Mutating a nanobody against a Streptomyces NTF2 family protein

The target is a nuclear transport factor 2 (NTF2) family protein from Streptomyces, or possibly one domain of it: MTVEDFSEVTLRRQRVANDAMYAGDPEPFMAMWSRSEDVSLFGAFGPCKTGWPALSEVFRWVGGRFSNGAMRTEFEVVHAGTELAYTVGYERGELSVDGGPVGPVAIRVTQMYRAEEGQWRLIHRHGDFAPVDESPGR

The starting binder is a nanobody: EVQLVESGGGQVETGGSLRLSCQASGSISSIIVMAWFRQRPGKEREFVATINTKSGKTTYGSSVKGRFTISRDNAKSTVYLQMNSLKPEDTAVYYCYAMTRDDDSWGQGTQVTVSS

Predicted complex (target, then binder):
Amino acid sequence: MTVEDFSEVTLRRQRVANDAMYAGDPEPFMAMWSRSEDVSLFGAFGPCKTGWPALSEVFRWVGGRFSNGAMRTEFEVVHAGTELAYTVGYERGELSVDGGPVGPVAIRVTQMYRAEEGQWRLIHRHGDFAPVDESPGR
Amino acid sequence: EVQLVESGGGQVETGGSLRLSCQASGSISSIIVMAWFRQRPGKEREFVATINTKSGKTTYGSSVKGRFTISRDNAKSTVYLQMNSLKPEDTAVYYCYAMTRDDDSWGQGTQVTVSS
């Protein structure tokens, strides 16, 4: 069974889906998810949920808050195995939340994908806003 | 299965305008979003614009925002890209793209050449 090319196909879909989400349309993003009970979210805007019904409610809610997004999806680590794949990176730029002023947003993002019926389906997203970097040298 | 056919490419001078069209056929009710991508010489394919086929919401790449407009004629299952104030940097093959839950569909591309 052949799975779609992770870097060429799946990550291109991810960029399209993210751009739509930050324009207030969660549907392309939601379409990338597995509909199973073992999906999970640690959301940058607060919700921590498992299972597709709960995740779908969160995505419609958070997506509805966004407008005027000028966001970039940046992948720092891209790894695809046979059955699992993951990315580590950033979603950052400028965004309006709840109709407020457009302002800078930077979210650190880890996503995991599972091979399901020839597709890479999202099964986990962890997003957060980075704390102040207290490390030496920066 | 969704098929996409682009048209409207060509050669124009800097400052000119072109309108690209993309007609979808096949399983068109399954389409979530249609988009335009472009591939400039020696570069990777890059995002230009999207439109949600039901809500009509649009997004734009930063290099084209304010100059390009994506739109849709629901009755014709056609998406348009109006390209104004064209620059030599806009020279590329432009691809129509459709996303469904289960797959992606691409057109064969249409060449846009902007001369200085």

The site is mostly helical. Target V16, A20, A23, P28, A31 and M32 offer nonpolar surface, D19, D25 and E27 are acidic, and R12, R13, R35 and R121 are basic. The binder meets it with all three CDR loops and some framework. Numbering runs sequentially along each chain rather than by an antibody scheme.

Nothing here is measured: every structure and outcome is a computed prediction. Each design mutates the baseline, the best binder so far, and is compared with it.

1. R101W replaces a CDR3 arginine whose backbone hydrogen-bonds to target R13 and R121. It also bonds to the backbone of target A31 and W33, and lies against R35 and R121 despite their like charge. The mutation is predicted to diminish binding sharply and is dropped. W101 rests on A31 and R35, but only the R121 bond survives, and binder N52 loses its bond to target E27. Tryptophan probably cannot replace arginine's several hydrogen-bond donors.

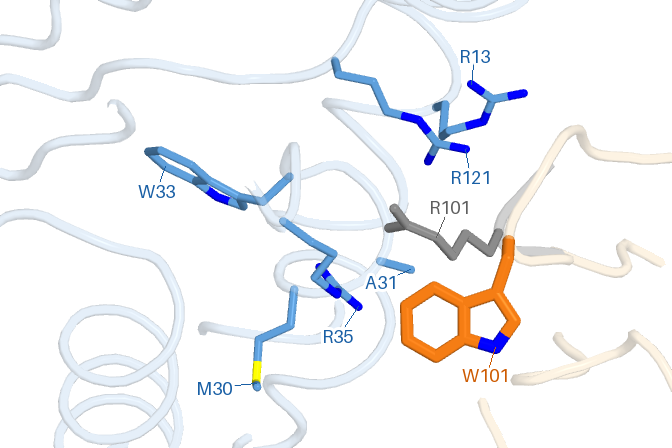
R101W beside target R13, A31, W33, R35 and R121, with the old side chain gray, the new one orange and target residues blue. Throughout, dashed lines are the polar contacts of just the one model drawn; the text goes by what most predictions agree on, which may be fewer bonds.

2. T59I+M99F changes a CDR2 threonine touching target A23 and a CDR3 methionine touching R13 and P28. The pair is predicted to be beneficial and becomes the baseline. I59 spans target D19, A20 and A23, while F99 adds V16 and M32 to the methionine's partners, although some framework contacts fade. Better coverage of nonpolar surface is a plausible reason, but the two contributions cannot be separated.

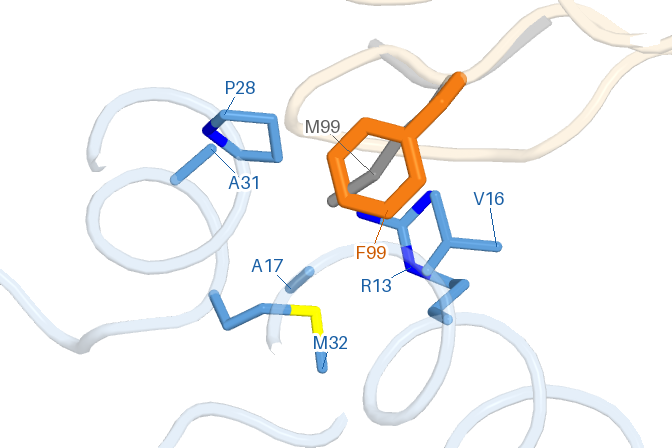
M99F among target R13, V16, P28 and M32.

3. K57I removes a CDR2 lysine that hydrogen-bonds to the backbone of target A23. The change is predicted to boost binding and is carried forward. I57 gives up the bond and lies against target D25. An exposed hydrogen bond often earns little because water competes for it, so a less flexible side chain that packs here may be worth more.

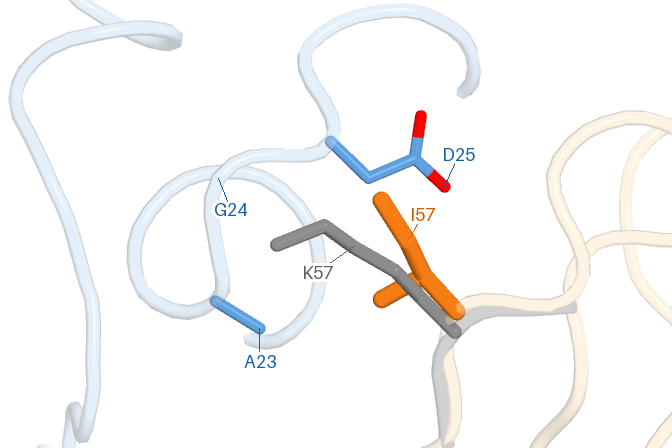
K57I near target A23, G24 and D25.

4. I57S+F99L+D104E alters the isoleucine on target D25, the phenylalanine on R13, V16, P28 and M32, and a CDR3 aspartate salt-bridged to R13. This design is far inferior by the score and is discarded. No reliable complex emerges, so the new contacts are unknown. Shrinking two packing residues while lengthening the acid may disturb too much at once.

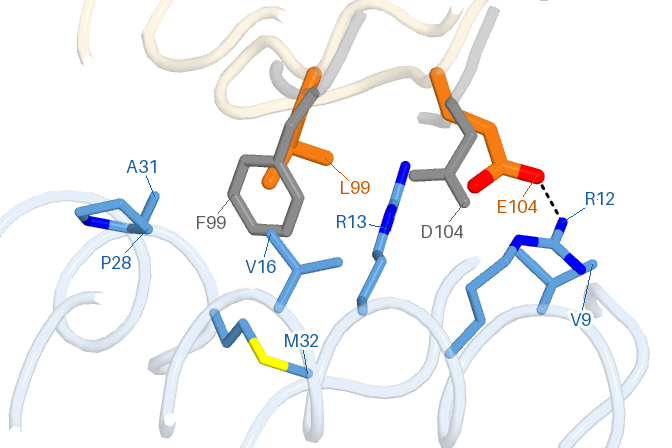
F99L and D104E with target R13, V16, P28 and M32.

5. I59L+F99Y+D102E varies I59, which covers target D19, A20 and A23, the F99 ring against R13, V16, P28 and M32, and CDR3's D102, which bonds to Q119 and pairs with R121. Together these are expected to hurt, and the baseline stands. L59 loses A20, Y99 trades M32 for a hydrogen bond to the P28 backbone, and E102 keeps both interactions. Reduced nonpolar contact could contribute, though no mutation can be singled out.

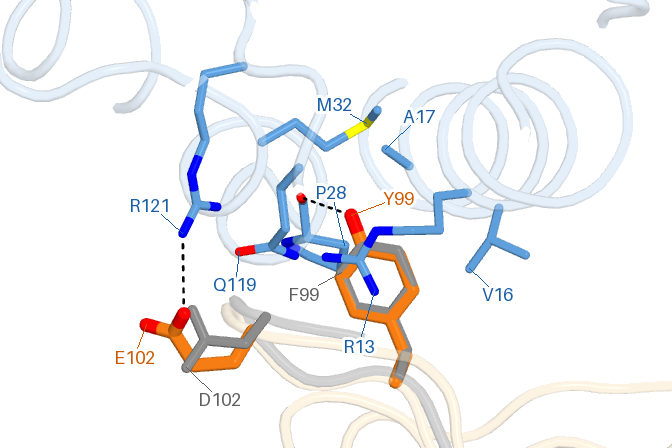
F99Y and D102E with target R13, P28, M32, Q119 and R121.

6. N52G+I57A+F99Y pairs the same ring substitution with trimming two CDR2 residues: N52, hydrogen-bonded to target D25 and E27, and I57, resting on D25. The combination is predicted to be neutral and is not adopted. G52 and A57 make little or no contact, and Y99 again bonds to the P28 backbone. Binder S55 now bonds to target D25, and binder V33 meets V16 and P28, perhaps compensating. Tyrosine at 99 thus appears tolerable in some settings.

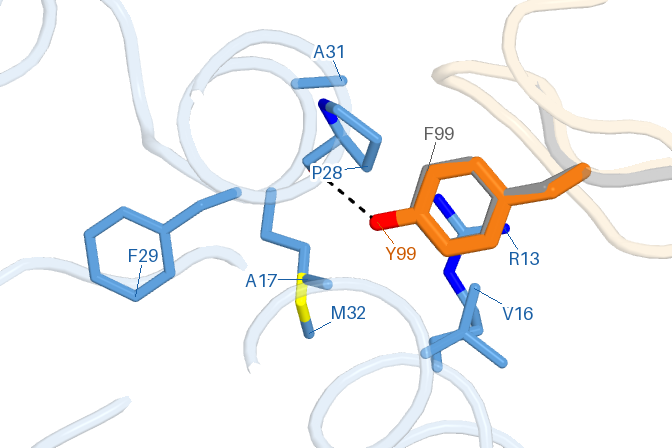
F99Y beside target R13, V16, P28 and M32.

7. F99L+R101A shrinks the ring that covers target V16, P28 and M32 and the arginine that bonds to the A31 and W33 backbone. The result is computed to be highly unfavorable and is set aside. The binder finds no dependable placement, probably because CDR3 gives up packing and hydrogen bonds together.

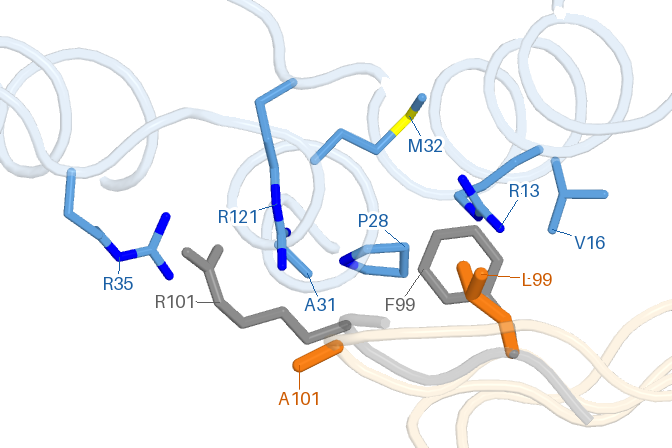
R101A and F99L with target R13, P28, A31, M32, R35 and R121.

8. V33I+I59T+D103G enlarges a CDR1 valine that only grazes target V16, D25 and P28. It also restores threonine where I59 covers D19, A20 and A23, and replaces a CDR3 aspartate whose backbone bonds to R13. The design is superior by the score and becomes the baseline. I33 settles on target P28, T59 keeps only D19, G103 makes scant contact, and binder I57 gains A23. The contacts do not clearly explain the gain, though glycine might let CDR3 bend with less strain.

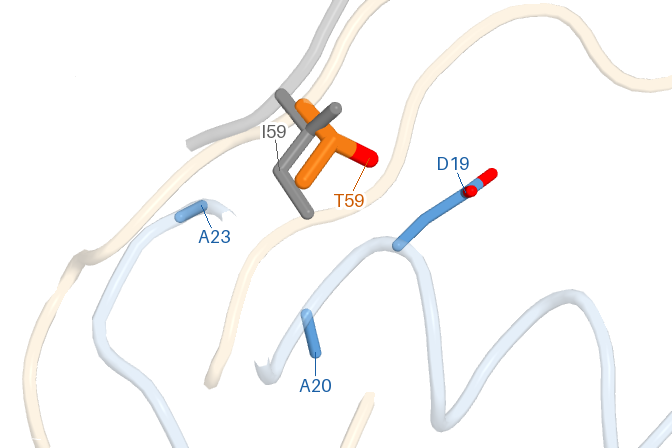
I59T beside target D19, A20 and A23.

9. T100E+D102Y+G103L reworks CDR3, where the T100 backbone bonds to target R13, D102 pairs with R121, and G103 hardly reaches R13 and Q119. These mutations are predicted to be deleterious and are not kept. E100 and L103 both bond to R13 through their backbones, while Y102 lies on Q119 and R121 and bonds to the former. However, the salt bridge is gone, and binder R101 loses its bonds to target A31 and W33. Bulkier neighbors may have displaced the arginine.

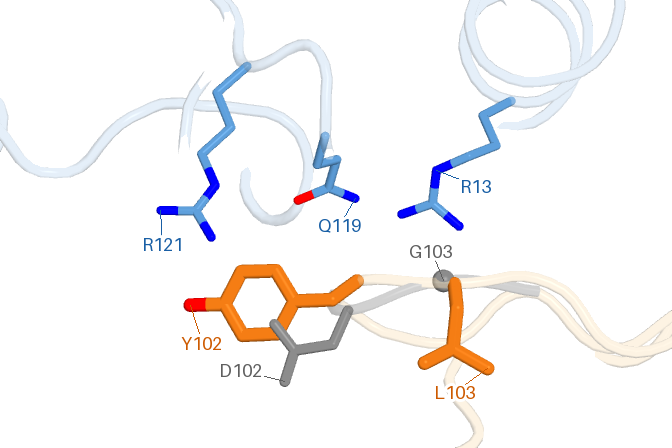
D102Y and G103L near target R13, Q119 and R121.

10. R101L+D104F puts hydrophobic side chains in place of the arginine bonded to target R13, A31, W33, Q119 and R121 and the aspartate paired with R13. Binding is predicted to diminish greatly, so the baseline stays. L101 only brushes R13 and A31, F104 touches V9, and binder D102 loses its salt bridge to target R121. This charged region seems to need polar partners.

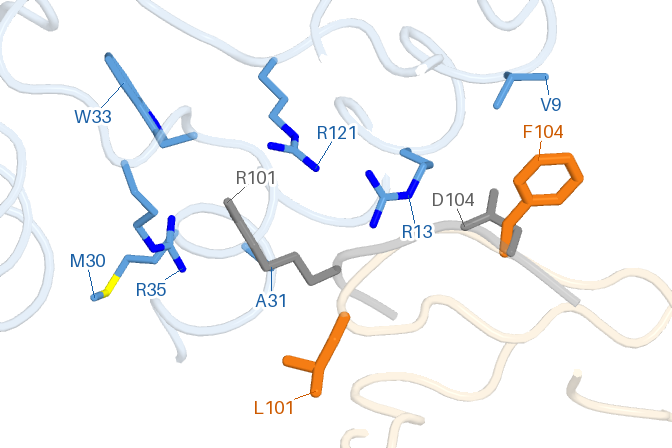
R101L and D104F with target V9, R13, A31, W33 and R121.

11. S55K+I57L+G103L changes a CDR2 serine that skims target D25, the isoleucine on A23 and D25, and the glycine near R13 and Q119. The set is computed to be unfavorable and is left behind. K55 finds no lasting partner, L57 keeps D25 but not A23, and L103 scarcely meets Q119. Binder N52 also loses its bond to target E27. A lysine near acidic residues apparently does not guarantee a salt bridge, and leucine may fit less closely than isoleucine.

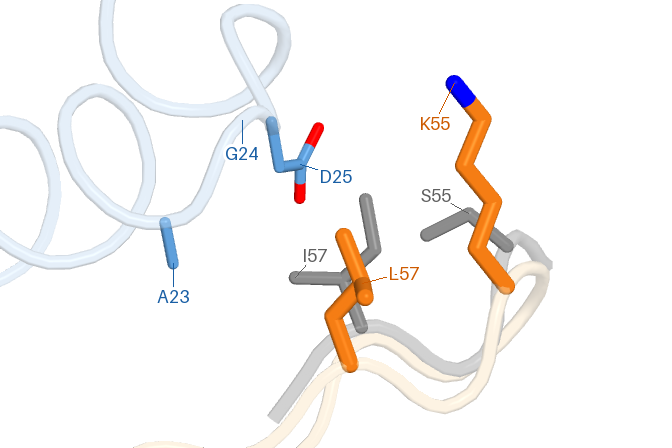
I57L and S55K near target A23, G24 and D25.

12. I33Q+I57R makes two isoleucines polar, one on target P28 and the other on A23 and D25. This is expected to hurt badly and is rejected. Q33 still touches P28, while R57 bonds to the G24 backbone instead of pairing with D25. Binder N52 and T59 lose contacts with target E27 and D19, respectively. The arginine echoes the earlier lysine, but glutamine against a nonpolar proline could equally be responsible.

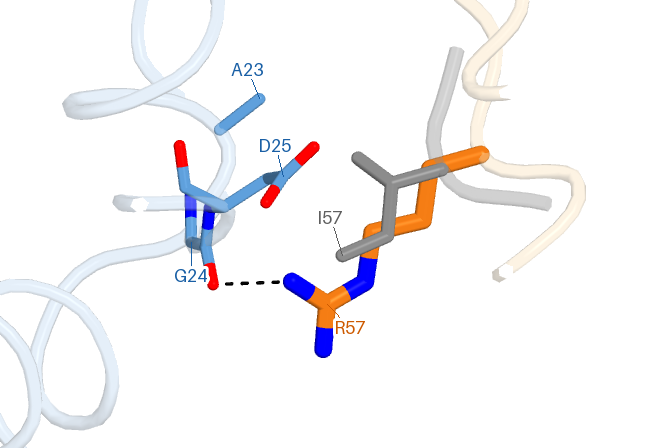
I57R beside target A23, G24 and D25.

13. N52D+D102V+G103A affects the asparagine bonded to target D25 and E27, the aspartate paired with R121, and the glycine that makes little contact. By the score the design is much inferior, and the baseline holds. With no trustworthy complex to inspect, chemistry suggests two causes. D52 would face two like charges, a problem G52 never posed, and V102 cannot form a salt bridge.

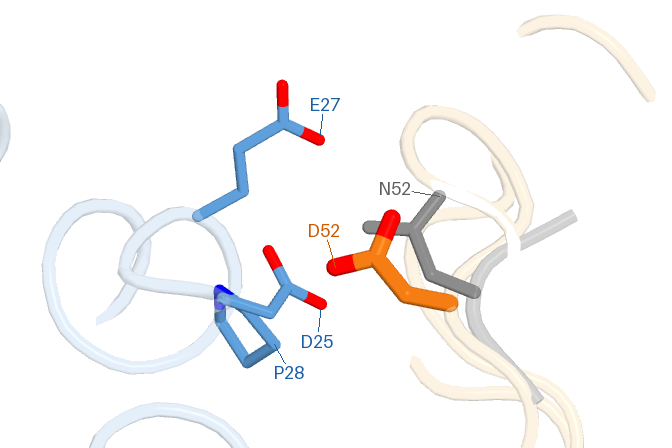
N52D, with the variant laid onto the earlier design's pose, near target D25, E27 and P28.

14. I32W+I33Y+Y97E enlarges CDR1's I32, on target E27 and P28, and I33, also on P28. It further swaps a CDR3 tyrosine lightly touching R12, R13 and V16 for an acid. The trio is predicted to be strongly deleterious and is abandoned. No well-defined binding position is found. The two rings may crowd P28, or E97 may be poorly accommodated near V16.

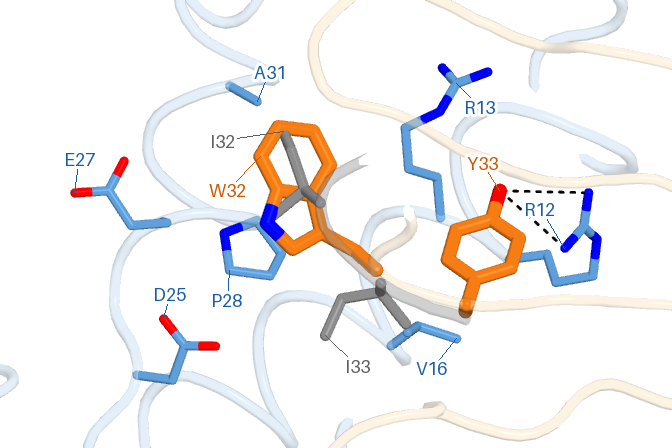
I32W and I33Y with target V16, D25, E27 and P28.

15. I33V returns the CDR1 residue on target P28 to valine. The mutation is predicted to be neutral, so I33 remains. V33 again makes only glancing contact with target V16, D25 and P28. The extra carbon seems to matter little, which points to I59T, D103G or both as the source of the gain in design 8.

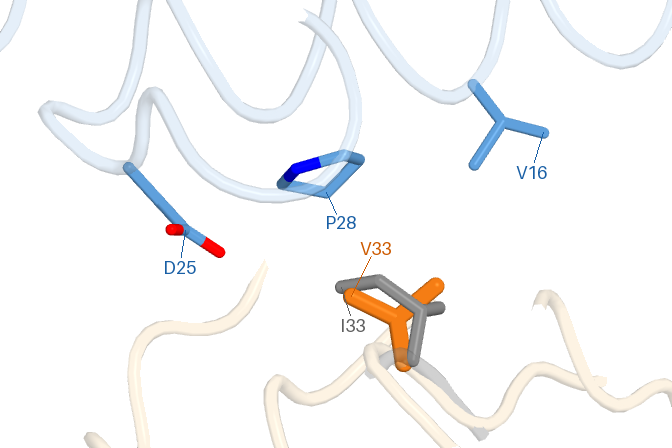
I33V near target V16, D25 and P28.

The best binder overall is design 8, which carries V33I+K57I+M99F+D103G relative to the start. It is far superior to the starting nanobody by the score, and its interface is predicted with confidence.

Its sequence is: EVQLVESGGGQVETGGSLRLSCQASGSISSIIIMAWFRQRPGKEREFVATINTKSGITTYGSSVKGRFTISRDNAKSTVYLQMNSLKPEDTAVYYCYAFTRDGDSWGQGTQVTVSS

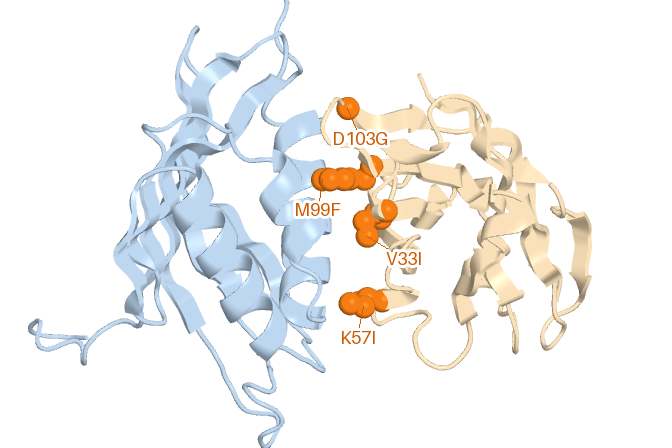
The final complex, with the target pale blue, the binder pale orange and side chains that differ from the start as orange spheres.

The predictions favor a binder anchored by CDR3. The clearest preference is for arginine at 101, bonding to the backbone of target A31 and W33 even with basic residues close by. They also favor an aromatic ring at 99 over target R13, V16, P28 and M32, and aspartates at 102 and 104 facing R121 and R13. Glycine suits 103. Support for these latter choices comes from combined mutations.

Elsewhere, the predictions favor isoleucine over lysine at binder 57, against target A23 and D25, and modest aliphatic residues around P28: isoleucine at 32 and either isoleucine or valine at 33. Binder N52 supplies uncharged hydrogen bonds to target D25 and E27 but can be lost in some combinations, and threonine suffices at 59. Framework F37 and W106 rest on target R12.

The predictions chiefly argue against replacing binder R101. More tentatively, they disfavor leucine at 99, nonpolar replacements for the CDR3 acids, an acid at 52, long basic side chains at 55 or 57, and bulky rings in CDR1.